# A nanobody interface with an HMA domain-containing protein

A loop glutamate, salt-bridged to two binder lysines at once in the starting model, is the most distinctive residue of this site. It belongs to the target, an HMA domain-containing protein from Mycoplasmatota.

Target sequence: MATLIYRIGDIHCIGCINRITLALKSAGAINVDINFSTHIAKVLTEEEKPNSSMYLEAIVQTGYQVEYLTTIEEE

Starting nanobody (VHH) sequence: QLQLVESGGGLVQAGGSMRLSCAASGFSSNNAMGWHRQAPGKQRELVAKIFFKYERYDDSVKGRFTISRDNTKNTVYLQMNSLKVEDTAVYYCAANARLGYSVEKYWGQGTQVTVSS

Modelled complex:
């Protein structure tokens, strides 16, 4: 498992966070934490070596701009 | 109705090839789909996943297995080449899909793959 870190543009409401969370889980995320104030998304993936573009695509499909920041691998 | 039905398993000699199929009624490209396997006495593990154009593989099968999807038939395939005895397991088709306010992983019934030396 690994954690992908993204910055999401222009989150306005909790419903937006929920929609993005569901999209990421539909792509295979085990856990999603999106900070409303910082717009940082932490995405725990089911695969050990995730493709950051795959989960980025899930976020883009919700209509939000997004930037991949980094990956933190689990031991 | 959301439904996953595997086929194509069986007995094969080491070094051989086999293709698994998963009829995936009610799923689309925005649902991650894939194959997991469970060997005797082990936990079920991810083998391969497909989401839109993206494919991911466990390191133990990379270069030997290929996942693909035919959206016109709503079918996901796992082409398994250069099979090893260690690939012996029950293979499950899986898909992530929305159920109300949550996303759940759906599972097929499983198909046995046995690789003999």
């Amino acid at each position: 498992m690994a954690t992908l870190i993204y910055r999401i543009g222009d989150i306005h409401c909790i419903g937006c966070i929920n929609r993005i969370t569901l999209a990421l889980k539909s792509a295979g995320a085990i856990n999603v934490d999106i900070n409303f104030s910082t717009h940082i998304a932490k995405v725990l993936t089911e695969e050990e070596k995730p493709n950051s573009s795959m989960y980025l695509e899930a976020i883009v499909q919700t209509g939000y701009q997004v930037e991949y920041l980094t990956t933190i691998e689990e031991e | 109705q959301l439904q996953l039905v595997e086929s194509g398993g069986g007995l094969v000699q080491a070094g051989g090839s086999m293709r698994l199929s998963c009829a995936a009624s009610g799923f689309s490209s925005n649902n991650a789909m894939g194959w997991h396997r469970q060997a005797p006495g082990k936990q079920r593990e991810l083998v391969a996943k497909i989401f839109f154009k993206y494919e991911r593989y466990d390191d133990s099968v990379k270069g030997r297995f290929t996942i693909s999807r035919d959206n016109t038939k709503n079918t996901v395939y796992l082409q398994m080449n250069s099979l090893k005895v260690e690939d012996t397991a029950v293979y499950y088709c899986a898909a992530n899909a929305r159920l109300g306010y949550s996303v759940e992983k759906y599972w097929g019934q499983g198909t046995q793959v046995t690789v003999s030396s």

Residues are numbered sequentially along each chain, without an antibody numbering scheme. The glutamate is target E46, in a charged loop that runs to N51. The site also includes two target helices, one bearing L22 and K25 to A27, followed by the loop residue G28, and the other bearing S53 to Q61.

Every structure and outcome here is computed, and none comes from an assay. Each design is made from the best one so far, called the baseline, and is compared with it.

## CDR2 and CDR1 against the target helices

Carrying Y54->R in CDR2, the binder forms a predicted interaction with the target that is far weaker than that of the baseline. The tyrosine lies against target S53, M54 and E57, whereas the arginine design cannot be placed reliably. A positive charge might seem to suit E57, but the result suggests that this helix surface prefers a flat ring to a long, flexible chain. Tyrosine stays.

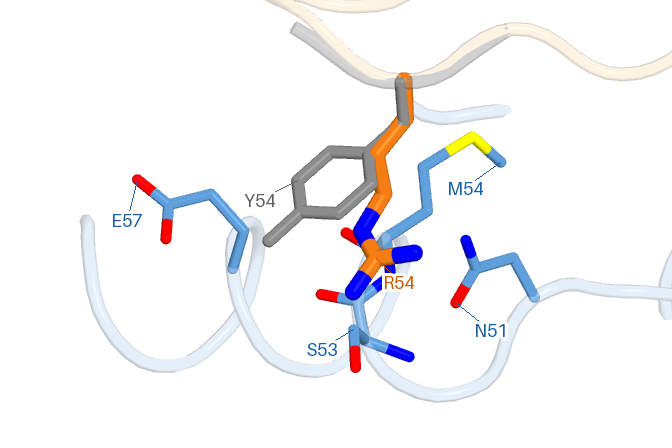
Y54->R is overlaid on the earlier design's pose, with the old side chain gray, the new one orange, and target N51, S53, M54 and E57 blue. The close-ups each come from a single predicted structure, whose polar contacts are dashed; the discussion ignores those that don't recur across predictions.

With A32->P in CDR1, the binder is predicted to bind much less tightly. The alanine touches target A27 and makes a backbone-to-backbone hydrogen bond with target S26, while the proline design has no dependable binding mode. Proline lacks an amide hydrogen and restricts the backbone, either of which could upset this close approach. The mutation is discarded.

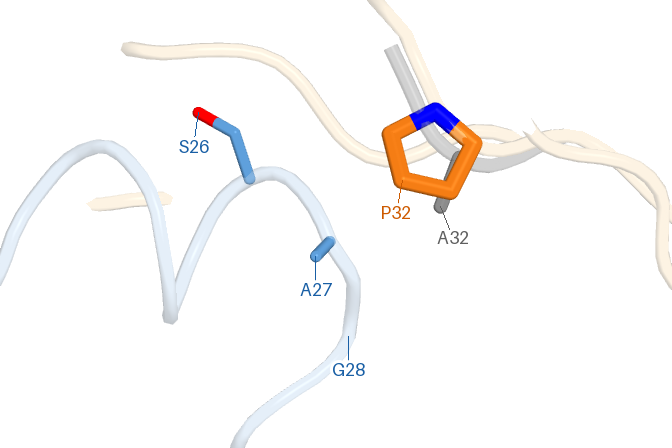
A32->P is shown beside target S26, A27 and G28.

If Y54->H in CDR2 and K105->R in CDR3 are made together, the binder is expected to bind better. Histidine keeps the ring contacts with target S53, M54 and E57 and adds a hydrogen bond to E57, which binder F51 now also touches. Arginine preserves the salt bridge to target E46. The added hydrogen bond is a plausible cause, but neither mutation is tested alone. Both enter the baseline.

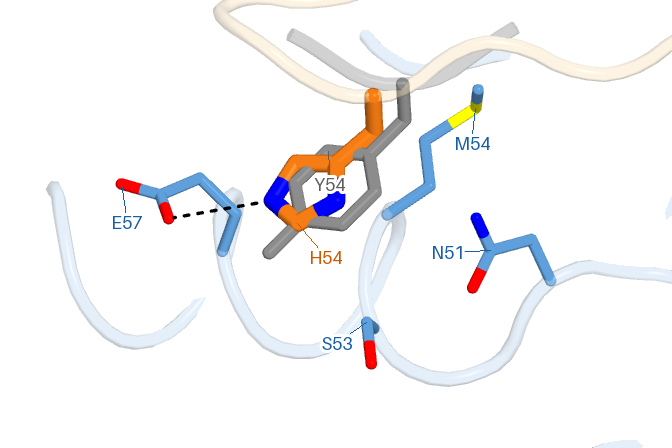
Y54->H is shown with target N51, S53, M54 and E57.

Carrying the reversion H54->Y and the CDR3 mutation N96->L, the binder forms a modelled interaction that roughly matches that of the baseline. Tyrosine gives up the hydrogen bond to target E57 but reaches target N51. Leucine stays against target S26 without the asparagine's bond to the target K25 backbone. Binder K49 loses its contacts with target A27, M54 and Y55, while binder R56 gains one with target E47. The contacts do not explain why these losses cost so little, and the baseline stands.

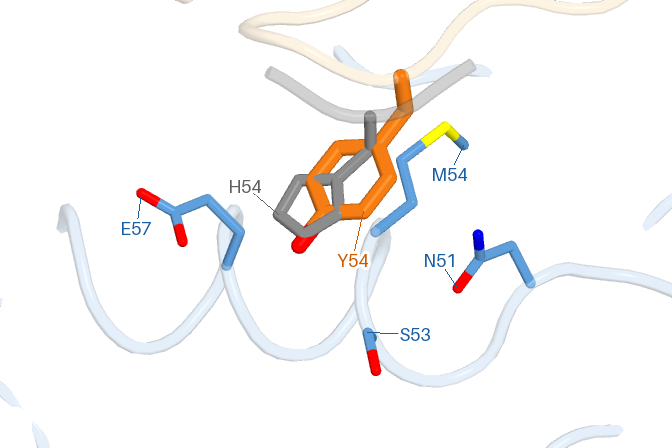
H54->Y is shown with target N51, S53, M54 and E57.

With F51->W in CDR2 and Y101->D in CDR3, the binder appears in the model to bind about as tightly. Tryptophan covers target A27, M54, E57 and A58, as phenylalanine does, and extends to Q61. Binder position 101 only grazes target L22 with either side chain. Elsewhere, gains such as a hydrogen bond from binder H36 to target E46 accompany losses at binder K49 and F52. The patch seems to have room for a larger ring, but neither mutation is kept.

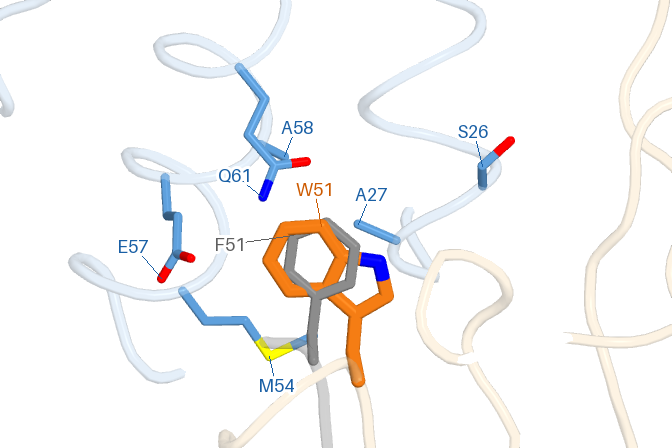
F51->W is shown among target S26, A27, M54, E57, A58 and Q61.

## The acidic loop and the neighboring helix end

If K49->G is made in CDR2, the binder is expected to bind far worse. The lysine forms salt bridges with target E46 and E47, hydrogen bonds to target Y55 and the A27 backbone, and rests against target M54. Glycine offers no side chain for any of this, and its design cannot be positioned with confidence. The lysine, which probably ties the loop and both helices to the binder, is retained.

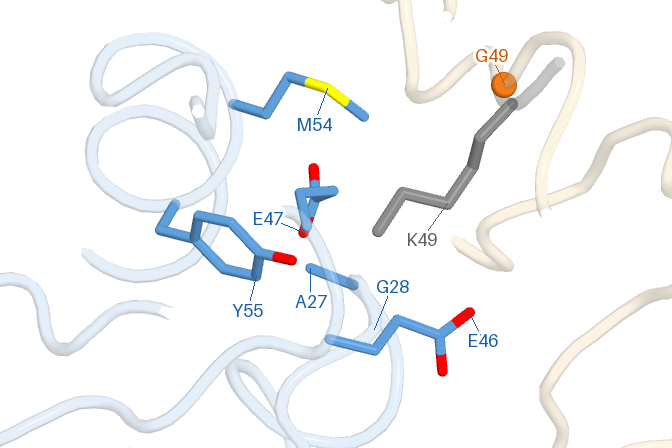
Binder K49->G is shown with target A27, G28, E46, E47, M54 and Y55.

Carrying A32->G in CDR1, the binder forms a predicted interaction that is stronger than that of the baseline. Glycine keeps the backbone hydrogen bond with target S26 and gives up the contact with target A27. Binder N96 shifts its hydrogen bond from the backbone of target K25 to that of S26, and binder K49 loses its bond to target A27. These contacts offer no clear explanation, although a smaller, more flexible residue may settle more easily against the helix end. G32 joins the baseline.

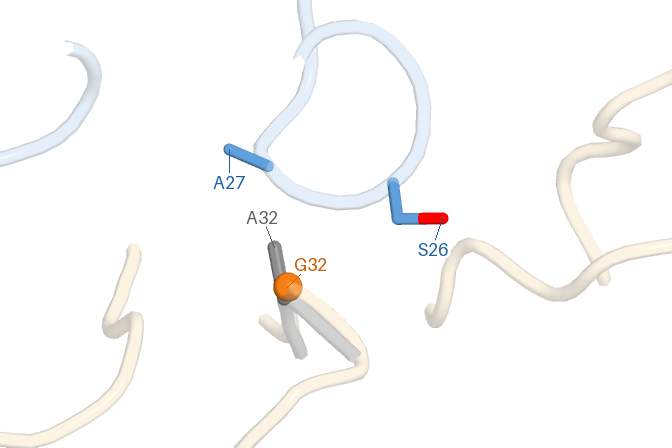
A32->G is shown beside target S26 and A27.

With K49->L, the binder is predicted to bind much less tightly. The baseline lysine still engages target E46, E47, M54 and Y55, whereas the leucine design yields no reliable complex. Leucine has hydrocarbon bulk but neither a charge nor a side-chain hydrogen bond donor. Together with the glycine result, this suggests that the acidic site needs the lysine's charged tip, and the baseline keeps it.

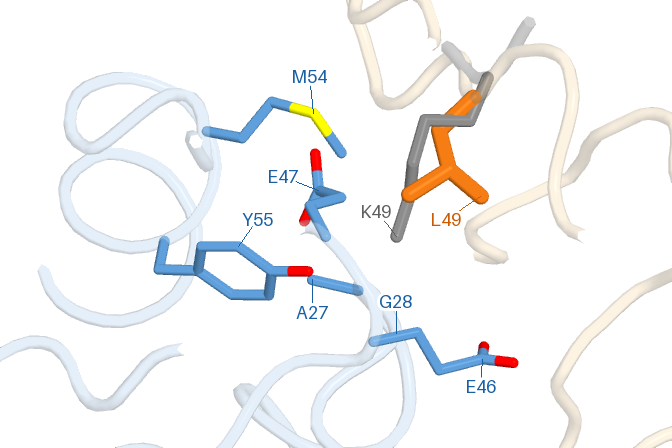
Binder K49->L is shown with target A27, G28, E46, E47, M54 and Y55.

## Side chains near target L22, S26 and M54

If R98->M is made in CDR3, the binder is expected to bind about equally well. Both side chains lie against target L22. Arginine probably makes this contact through its hydrocarbon stem, which methionine can mimic without a charge. The baseline retains R98.

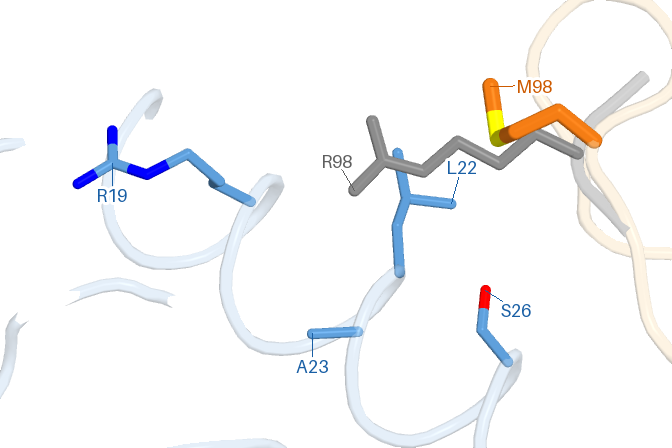
R98->M is shown with target R19, L22, A23 and S26.

Carrying N30->T in CDR1, the binder forms a computed interaction about as strong as that of the baseline. Both small polar residues only brush target S26, which may be why the exchange matters little. Binder K49 adds contacts with target A27 and E47, and binder F51 adds one with target S26, without evident benefit. The mutation is not carried forward.

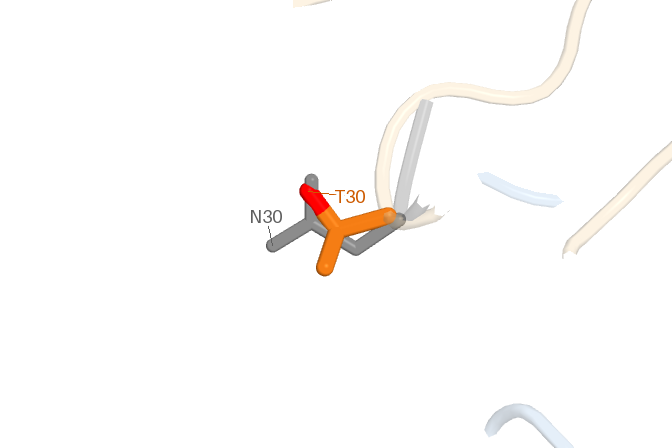
N30->T is shown with no target residue near enough to be drawn.

With I50->F in CDR2, the modelled binder appears to bind far less tightly. Isoleucine makes only glancing contact with target M54, yet the phenylalanine design has no trustworthy placement, so lost direct contact is an unlikely explanation. The bulkier ring may instead disturb the binder's own packing and displace its neighbors, K49 and F51. Isoleucine stays.

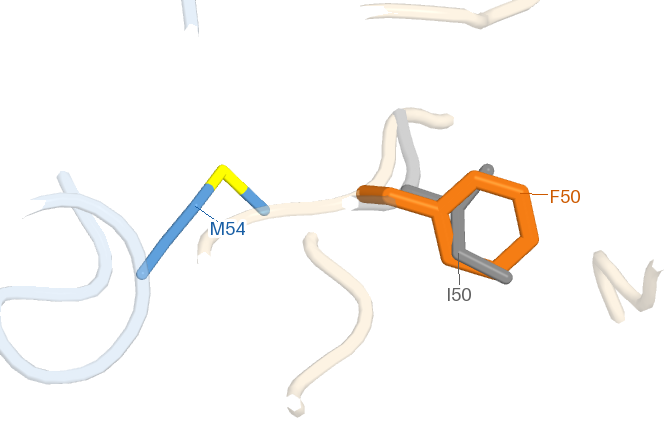
I50->F is overlaid on the earlier design's pose, next to target M54.

## CDR2 along the charged loop, and CDR1 at the helix end

If R56->Y is made in CDR2, the binder is expected to bind better. Arginine touches target N51 and the target's own K49, to whose backbone it hydrogen bonds. Tyrosine instead lies along target E47, K49 and P50. Binder L46, in the framework, gains contact with target E46 and E47, and binder K49 bonds to the target G28 backbone while leaving target M54. Binder N96 loses its bond to target S26. A ring against the proline and the nonpolar stems of the loop may be worth more than the lost hydrogen bonds. Y56 enters the baseline.

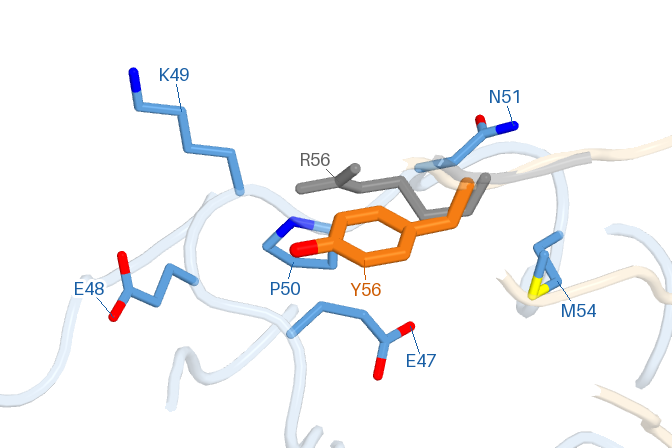
R56->Y is shown with target E47, E48, K49, P50, N51 and M54.

Carrying G32->P and H54->Y, the binder forms a predicted interaction far weaker than that of the baseline. Proline touches target S26 and A27 but lacks the backbone hydrogen bond, and tyrosine keeps the helix contacts without the bond to target E57. Binder L46 and K49 also stop packing against target E47. The mutations are not separated here, although proline's earlier effect on its own makes it the likelier cause. Neither is kept.

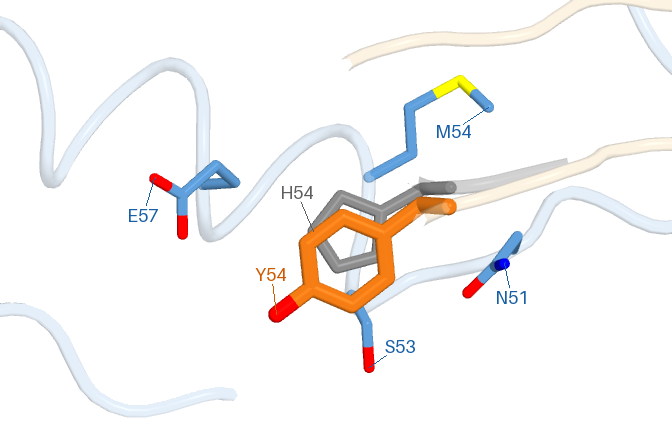
H54->Y is shown against target N51, S53, M54 and E57.

With H54->Y and Y56->K, the binder is predicted to bind less tightly. Binder position 54 again loses its hydrogen bond to target E57. The new lysine bonds to the backbone of target K49, as arginine does at this position, but gives up the ring's contacts with target E47 and P50. This fits a preference for a ring along the loop, though either mutation may contribute. The baseline is unchanged.

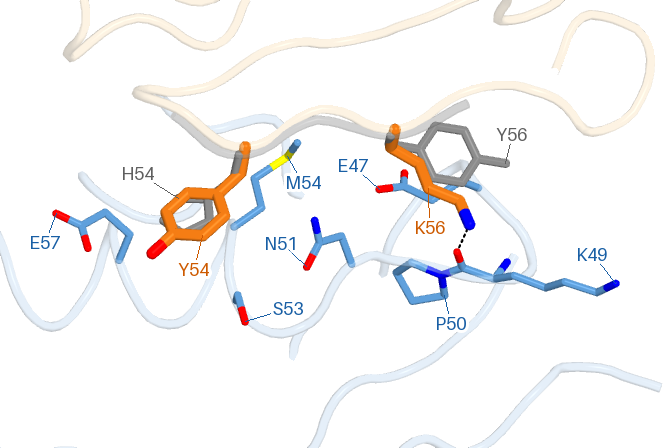
Y56->K and H54->Y are shown with target E47, K49, P50, N51, S53, M54 and E57.

## CDR1 and CDR3 around target S26

If N30->D and G32->D are made in CDR1, the binder is expected to bind worse. Binder D30 makes no consistent target contact, while D32 keeps the backbone bond with target S26 and adds contacts with target A27 and G28. Binder K49 moves its hydrogen bond from target G28 to A27 and loses its salt bridge to target E46. Added negative charge may suit this acidic site poorly, or D32 may crowd the helix end, but the pair leaves the cause open. Both are discarded.

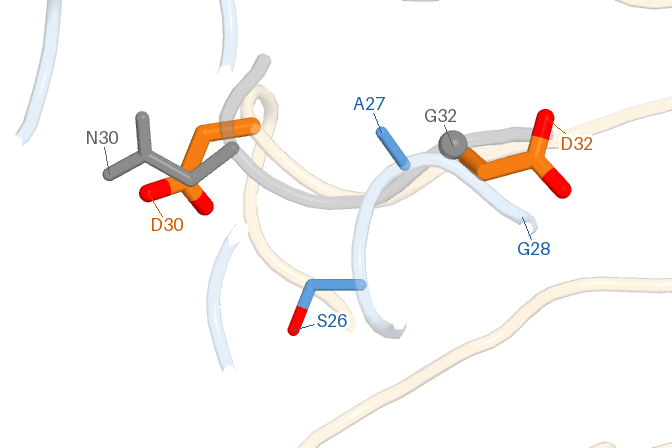
G32->D and N30->D are shown with target S26, A27 and G28.

Carrying N96->I and S102->G in CDR3, the binder forms a modelled interaction far weaker than that of the baseline. The direct contacts do not explain this, since binder position 96 still meets target S26 and position 102 still skims target L22. However, binder V103 trades target L22 for S26, and binder K49 loses its bonds to target G28 and E46. A branched side chain or a more flexible backbone may reshape CDR3 and shift the binder. Neither mutation can be singled out, and neither is kept.

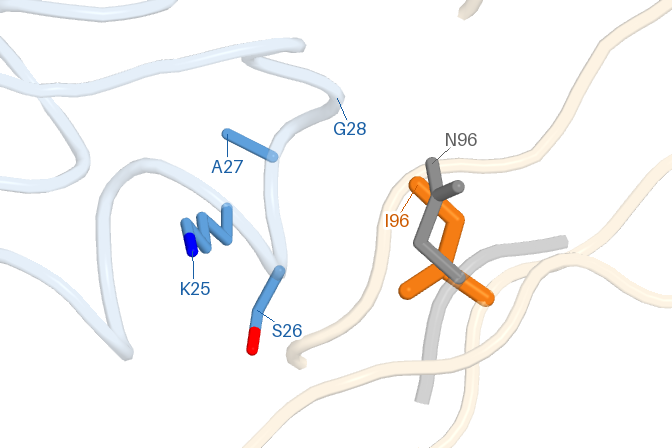
N96->I is shown with target K25, S26, A27 and G28.

## The whole interface

The best design carries A32->G, Y54->H, R56->Y and K105->R. It is predicted to bind far better than the starting nanobody, and its interface is modelled with confidence.

Final sequence: QLQLVESGGGLVQAGGSMRLSCAASGFSSNNGMGWHRQAPGKQRELVAKIFFKHEYYDDSVKGRFTISRDNTKNTVYLQMNSLKVEDTAVYYCAANARLGYSVERYWGQGTQVTVSS

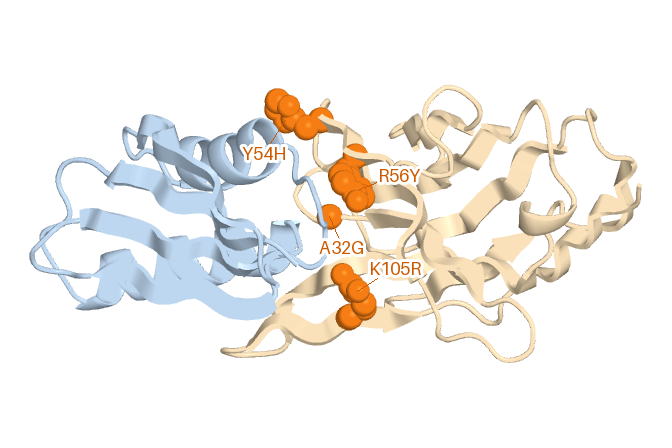
The final complex is shown with the target pale blue, the binder pale orange, and the side chains that differ from the start as orange spheres.

The predictions favor an interface centered on CDR2, with a lysine at binder position 49 pairing with target E46 and E47. Around it they favor rings: phenylalanine or tryptophan at binder position 51 between the helices, histidine at 54 where it can hydrogen bond to target E57, and tyrosine at 56 along the charged loop. The support for histidine is shared with R105, which keeps a second positive charge on target E46. In CDR1 they favor glycine at position 32, its backbone bonded to target S26. Binder positions 30 and 98 are more permissive, accepting threonine and methionine respectively.

The predictions disfavor removing the charge at binder position 49, and they disfavor proline at 32, phenylalanine at 50 and arginine at 54. On the evidence of paired mutations only, they also argue against aspartates at 30 and 32, tyrosine at 54 with lysine at 56, and isoleucine at 96 with glycine at 102.